The starting design is a 64-residue minibinder whose two helices lie against a helical stretch of GrpE from Actinomycetes.

Target sequence: MDNLRKRYARELDRERAAERSRVAGAWLPVVDNLERAIGHAGDRSDAVIEGVRSILENALQVLEQLGFPRDAEAGVPFDPGRHEVVSVVDHPDSAPGTVLEVLRPGYGEGSRQLRPAAVVVSRRGE

Starting binder: MSPKLRKLIEKFKKIVAEAAKLAERFDKGIDPKKVEKQMKEVEKEAKKVGKQIREEIKKMLERQ

This is the structural model for those sequences.
Amino acid sequence: MDNLRKRYARELDRERAAERSRVAGAWLPVVDNLERAIGHAGDRSDAVIEGVRSILENALQVLEQLGFPRDAEAGVPFDPGRHEVVSVVDHPDSAPGTVLEVLRPGYGEGSRQLRPAAVVVSRRGE
Amino acid sequence: MSPKLRKLIEKFKKIVAEAAKLAERFDKGIDPKKVEKQMKEVEKEAKKVGKQIREEIKKMLERQ
Repeated sequence: MDNLRKRYARELDRERAAERSRVAGAWLPVVDNLERAIGHAGDRSDAVIEGVRSILENALQVLEQLGFPRDAEAGVPFDPGRHEVVSVVDHPDSAPGTVLEVLRPGYGEGSRQLRPAAVVVSRRGE
Repeated sequence: MSPKLRKLIEKFKKIVAEAAKLAERFDKGIDPKKVEKQMKEVEKEAKKVGKQIREEIKKMLERQ
């Protein structure tokens, strides 16, 4: 009896987590479009781009509260659990295998990762 | 997830999508004054709905 109840509870928890992941995953293309608009605007500070920044901040807070924090951290060691390498470049001022640039942010962490951060890393030695 | 939270999340998702659409129209030079006015309205609604969502998520997580 106790073993069946524990198994059923674990299955419910997995289903709830999967639902949150599916909902959050559907947000990523929309959030990416907002970030693209900001990147395209550069240093522009008109009412349109400031509205986009405000709305993006709200969306990122919702994702974080759902358990899917944004990962855009550079200057850290490459971690295959967090990052997907898009490019490797020579950068003598950095330790080998350092994340130099985040081209597309990741969301979530550990077993709840929605996607890894797409990164440029410094070349390891021969 | 509560029906209230689900409805709020769907509403916010539509607001975010509209903001992205307005930014694209502005970049293309399509009706820039109208787009600016529309963005201010969208931002105001996003702030309201986003706050409601964060409050509902906080309640949901405290119950787990």

The binder's first helix sets Ile9, Phe12 and Lys13 against the target's Trp27, and ends with Phe26 and Asp27 at the loop carrying the target's Arg44. Its second helix follows the target from Val48 past Ile55 to Leu66. All structures here are computed, and each effect reflects a model's rating of the interface, not a measurement.

The first trial mutates alanine 23 to glycine, and predicted affinity is higher. The alanine only grazes the target's Ala37, Val48 and Val52, and glycine just brushes Val48, so local contacts do not explain the gain. Farther away, the binder's Phe12 trades the target's Asn58 and Ala59 for Val30 and Ile55, while its Arg6 loses a salt bridge to Glu19. The helix may be settling differently. This design becomes the parent.

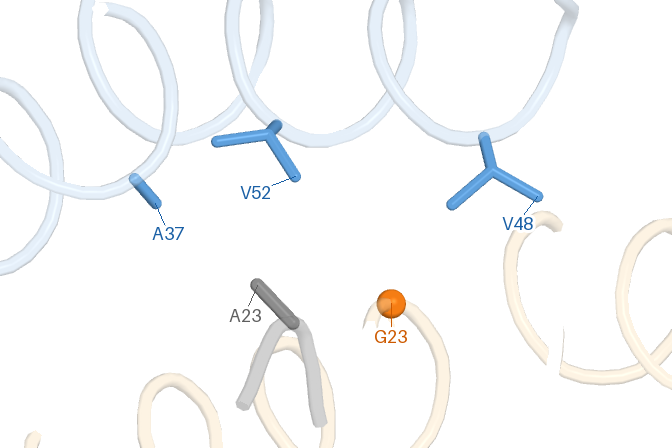
Alanine 23 to glycine near the target's Ala37, Val48 and Val52, with the old side chain gray, the new one orange and target residues blue. The close-ups each come from a single predicted structure, whose polar contacts are dashed; only those that persist from model to model count as bonds in the text.

Changing isoleucine 57 to threonine ranks far worse. Isoleucine, late in the second helix, rests against the target's Gln65 and Leu66. Threonine keeps only Gln65, and the binder's Leu5 and Met60 both leave the target's Val23. A hydroxyl probably suits this hydrophobic contact poorly, and the parent stays.

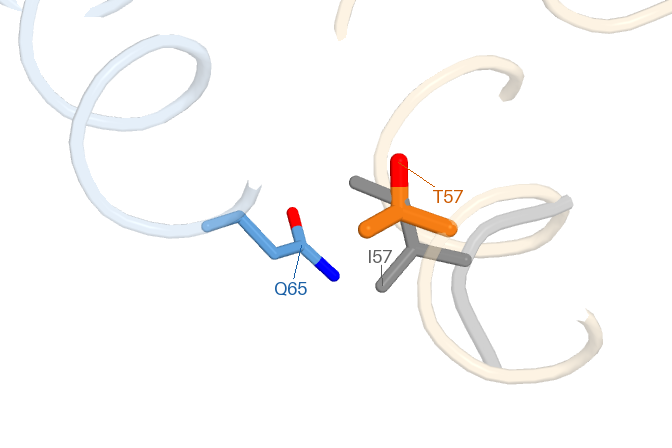
Isoleucine 57 to threonine by the target's Gln65, with the old binder laid onto the new pose.

Valine 35 to threonine and isoleucine 53 to threonine, made together, have a positive predicted effect. Position 35 skims the target's Val48 before and after, and position 53 stays against Trp27 and Val62. New contacts appear elsewhere, including the binder's Ile9 with the target's Ala26 and Met60 with Arg20. Neither mutation can be credited alone, and both pass into the new parent.

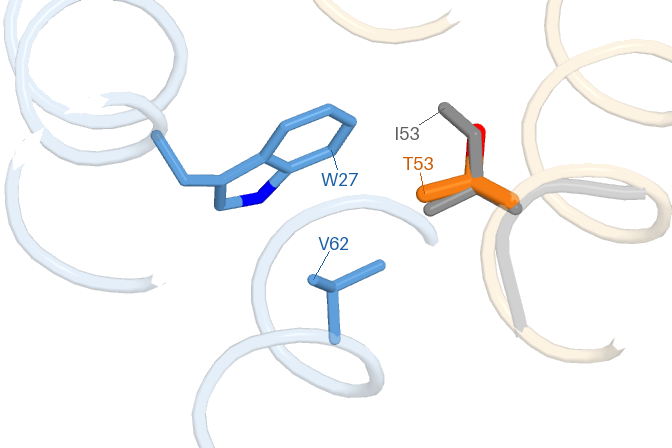
Isoleucine 53 to threonine beside the target's Trp27 and Val62.

With glycine 23 mutated to valine, the design scores level with the parent, which is retained. Glycine lightly touches the target's Arg44 and Val48, and valine is just as marginal against Val48 and Val52. Since this larger side chain is tolerated, simple crowding is unlikely to explain glycine's earlier advantage over alanine.

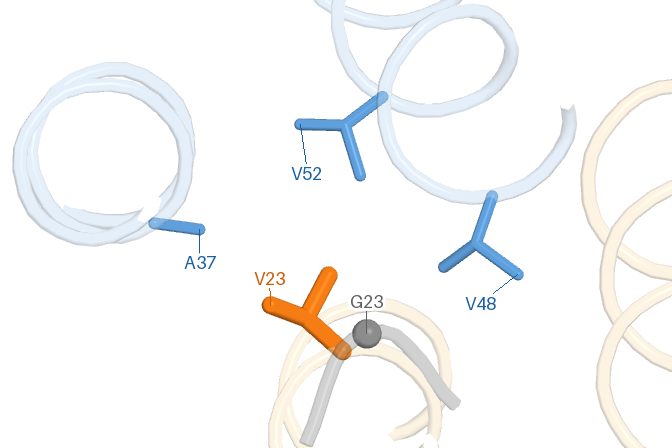
Glycine 23 to valine near the target's Ala37, Val48 and Val52.

Aspartate 27 to lysine leaves predicted affinity about unchanged. The aspartate forms a salt bridge with the target's Arg44, whereas lysine makes only glancing contact with His40 and Arg44. The bridge apparently contributes little, as is common for charge pairs near solvent. The parent keeps aspartate.

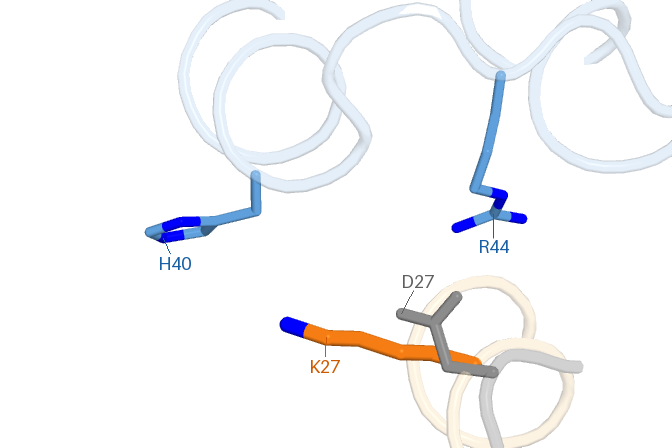
Aspartate 27 to lysine near the target's His40 and Arg44.

The next trial, phenylalanine 12 to valine, scores far below the parent. The ring sits in the middle of the first helix against the target's Trp27, Val30 and Ile55. With valine the model cannot place the binder reliably, so there are no new contacts to interpret. A short, branched side chain plausibly fails to reach this hydrophobic patch, and the mutation is dropped.

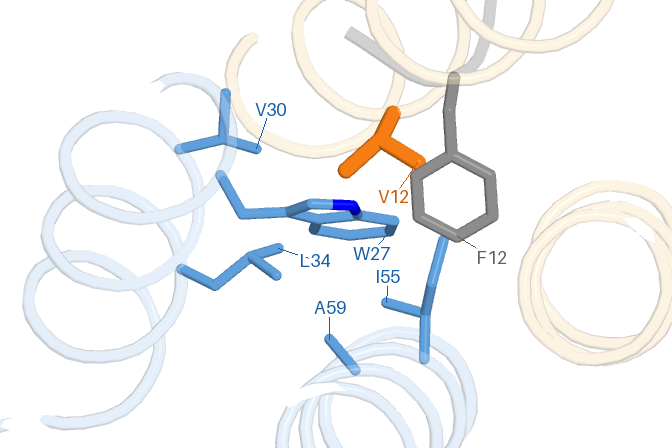
Phenylalanine 12 to valine, shown with the target's Trp27, Val30, Leu34, Ile55 and Ala59.

Mutating phenylalanine 12 to methionine ranks better. Methionine keeps the target's Trp27 and Val30 but gives up Ile55. The binder's Lys13 now meets the target's Pro29, Val16 meets Asn33, and Lys47 hydrogen-bonds to Ser54. Taken with the valine result, this suggests that the site needs hydrophobic reach but no ring, and that a flexible chain lets neighbouring residues settle. Met12 joins the parent.

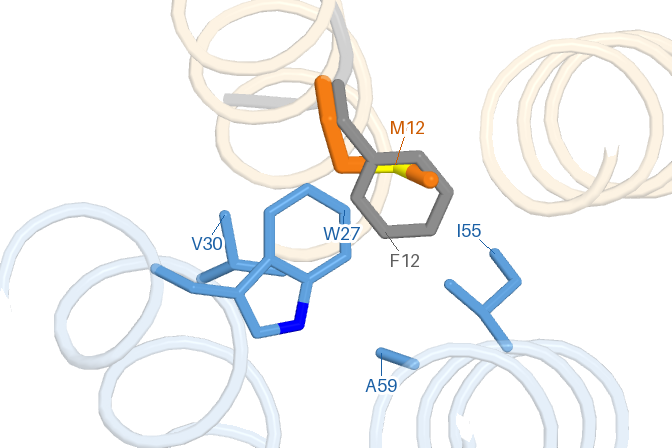
Phenylalanine 12 to methionine among the target's Trp27, Val30, Ile55 and Ala59.

For phenylalanine 26 to tyrosine with glutamate 43 to phenylalanine, the predicted effect is negative. Tyr26 retains the target's Val48 but loses Asp46. Glu43, midway along the second helix, hydrogen-bonds to the target's Ser54 and lies against Ile55, while its replacement spreads over Val48, Gly51, Val52 and Ile55. The binder's Lys47 also loses Ser54, and Glu36 and Met39 lose Val48 and Gly51 respectively. The new ring may displace its neighbours, though the two mutations cannot be separated here. Neither is kept.

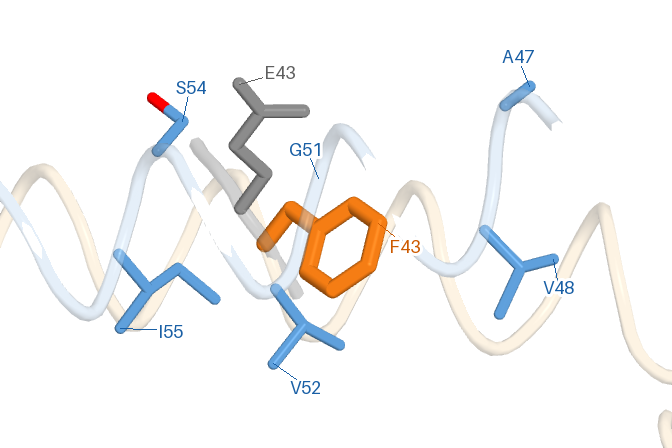
Glutamate 43 to phenylalanine along the target's Val48, Gly51, Val52, Ser54 and Ile55.

Glycine 23 to lysine, paired with phenylalanine 26 to tyrosine, ranks alongside the parent. Glycine's backbone hydrogen bond to the target's Arg44 gives way to a lysine that lies on Ala37, Val48 and Val52 and hydrogen-bonds to the Ala37 backbone. Its positive charge comes close to Arg44, which may offset those gains. Tyr26 preserves the contacts with Asp46 and Val48, hinting that Phe43 was the greater problem in the previous trial. The parent stands.

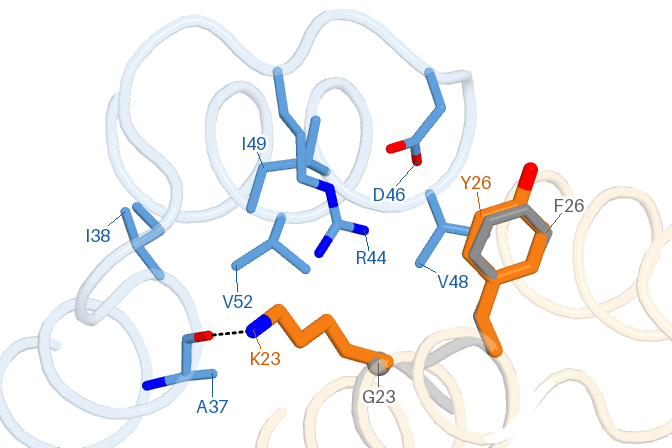
Glycine 23 to lysine and phenylalanine 26 to tyrosine near the target's Ala37, Arg44, Asp46, Val48 and Val52.

Predicted affinity is much lower with leucine 5 to tyrosine and glutamate 36 to methionine. Tyrosine keeps leucine's contact with the target's Val23 and adds hydrogen bonds to that residue's backbone and to Trp27. At the other end of the interface, Met36 holds Val48 but loses Ala47. The binder's Lys13, Val16 and Glu43 also come away from Pro29, Asn33 and Ile55 respectively. The new bonds may come at the expense of the wider fit, but either mutation could be responsible, and both are discarded.

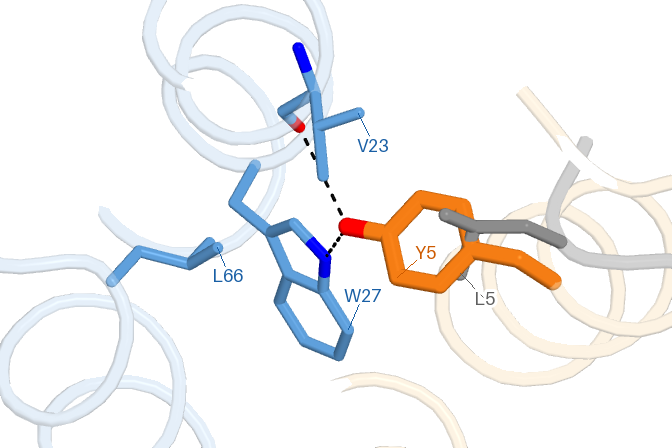
Leucine 5 to tyrosine beside the target's Val23, Trp27 and Leu66.

Isoleucine 57 to valine has a neutral predicted effect and is not carried forward. Like isoleucine, valine contacts the target's Gln65 and Leu66. Valine and threonine are nearly the same shape, so the earlier loss with threonine more likely reflects polarity than size, although the parent has changed in between.

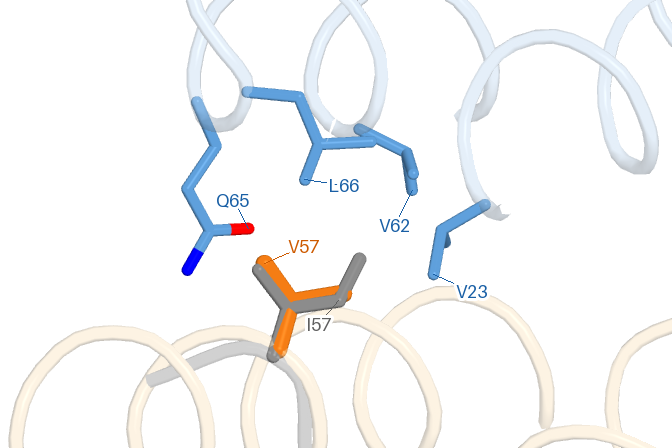
Isoleucine 57 to valine near the target's Val23, Val62, Gln65 and Leu66.

Methionine 39 to phenylalanine scores about the same as the parent. The ring keeps methionine's contacts with the target's Val48 and Gly51 and adds Val52. Meanwhile the binder's Glu43 loses its hydrogen bond to Ser54, and Thr53 leaves Val62. There seems to be room for bulk here but no net reward, so methionine stays.

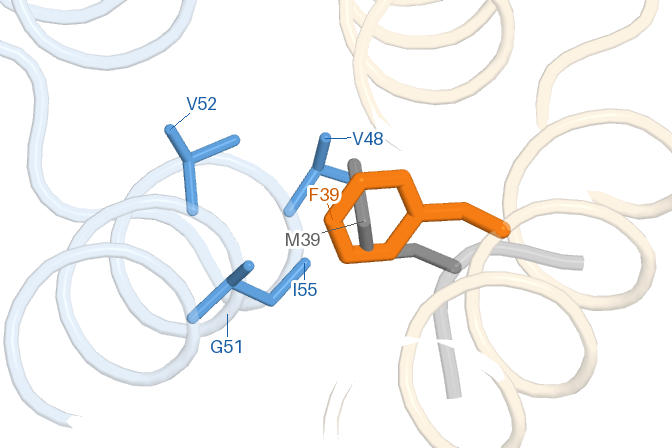
Methionine 39 to phenylalanine against the target's Val48, Gly51, Val52 and Ile55.

When valine 16 becomes glutamate, the design ranks worse. Both side chains contact the target's Asn33 and Leu34, but glutamate brings a charge next to the leucine without gaining a salt bridge, a likely penalty. The binder's Lys13 also loses Pro29, and Lys47 its bond to Ser54. Valine is retained.

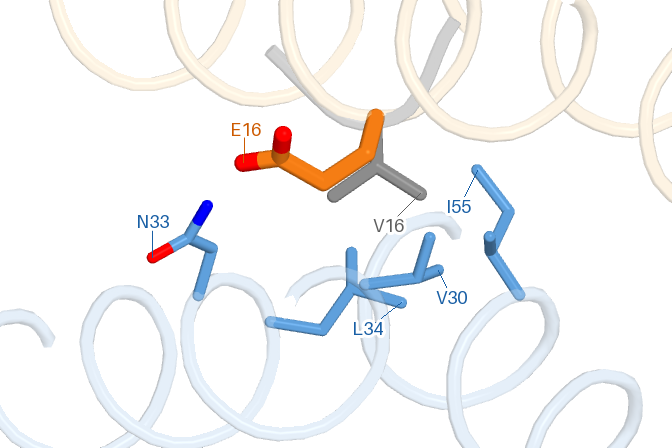
Valine 16 to glutamate among the target's Val30, Asn33, Leu34 and Ile55.

Leucine 22 to threonine has a strongly negative predicted effect. The leucine only grazes the target's Val48, and threonine has no consistent target contact. Yet the pose moves, separating the binder's Val16 from Asn33, Glu36 from Val48 and Met39 from Gly51. Leu22 may support the binder's own helix pair, a job threonine would do poorly as a smaller, polar residue less suited to helices. The parent is unchanged.

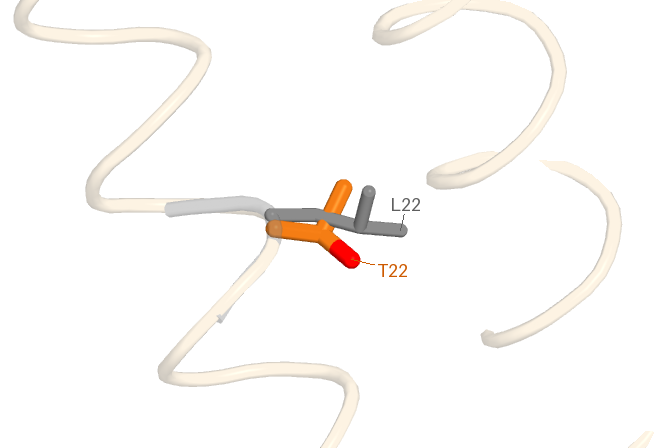
Leucine 22 to threonine, with the old binder laid onto the new pose and no target residue near enough to draw.

Combining alanine 46 to glutamate with isoleucine 57 to valine makes little difference to predicted affinity. Glu46 keeps alanine's contact with the target's Ile55 and adds a hydrogen bond to Asn58, while Val57 again meets Gln65 and Leu66. The binder's Glu43 and Lys47 both lose their bonds to Ser54, so polar contacts may simply be traded. Neither mutation is adopted.

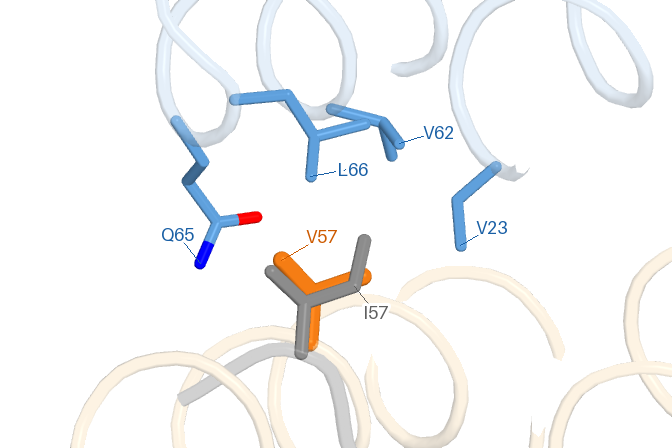
Isoleucine 57 to valine in the double mutant, near the target's Val23, Val62, Gln65 and Leu66.

Isoleucine 9 to valine ranks about even with the parent, which stays. Both residues rest on the target's Ala26 and Trp27, so the extra carbon appears dispensable. The binder's Lys47 again loses its bond to Ser54, with no evident cost.

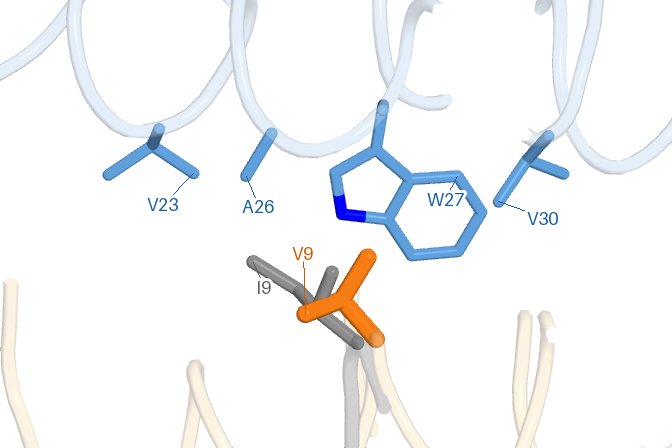
Isoleucine 9 to valine beside the target's Val23, Ala26, Trp27 and Val30.

The best design carries phenylalanine 12 to methionine, alanine 23 to glycine, valine 35 to threonine and isoleucine 53 to threonine. It scores far above the start, and its interface is predicted with confidence.

Final binder: MSPKLRKLIEKMKKIVAEAAKLGERFDKGIDPKKTEKQMKEVEKEAKKVGKQTREEIKKMLERQ

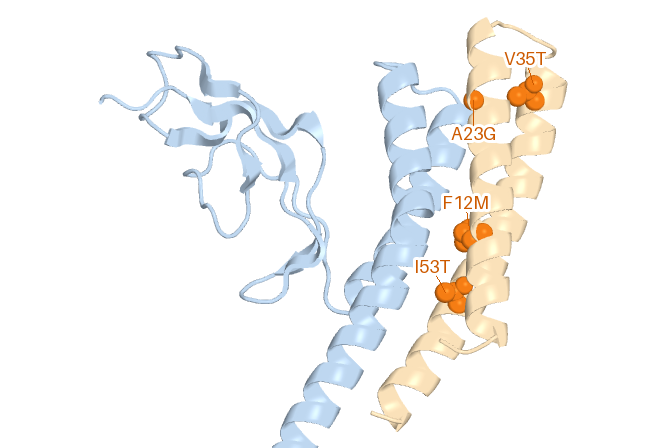
The whole final complex, with the target pale blue, the binder pale orange and side chains that differ from the start as orange spheres.

Against this target, the predictions favor hydrophobic side chains of suitable reach. Binder position 12, on the target's Trp27 and Val30, does best with a long, flexible methionine, ahead of phenylalanine and far ahead of valine. Position 57 takes isoleucine or valine against Gln65 and Leu66, as does position 9 against Ala26 and Trp27. Valine suits position 16 beside Leu34, methionine or phenylalanine suits position 39 over Val48 and Gly51, and Leu22 is worth preserving despite its slight target contact. Glycine at 23 and the threonine pair at 35 and 53 are favored for less clear reasons.

The predictions argue against threonine at binder positions 22 or 57, glutamate at 16, and the pairs Tyr26 with Phe43 and Tyr5 with Met36. The salt bridge to the target's Arg44 and the hydrogen bonds to its Ser54 appear negotiable, and extra polar contacts offer little when the surrounding packing is disturbed.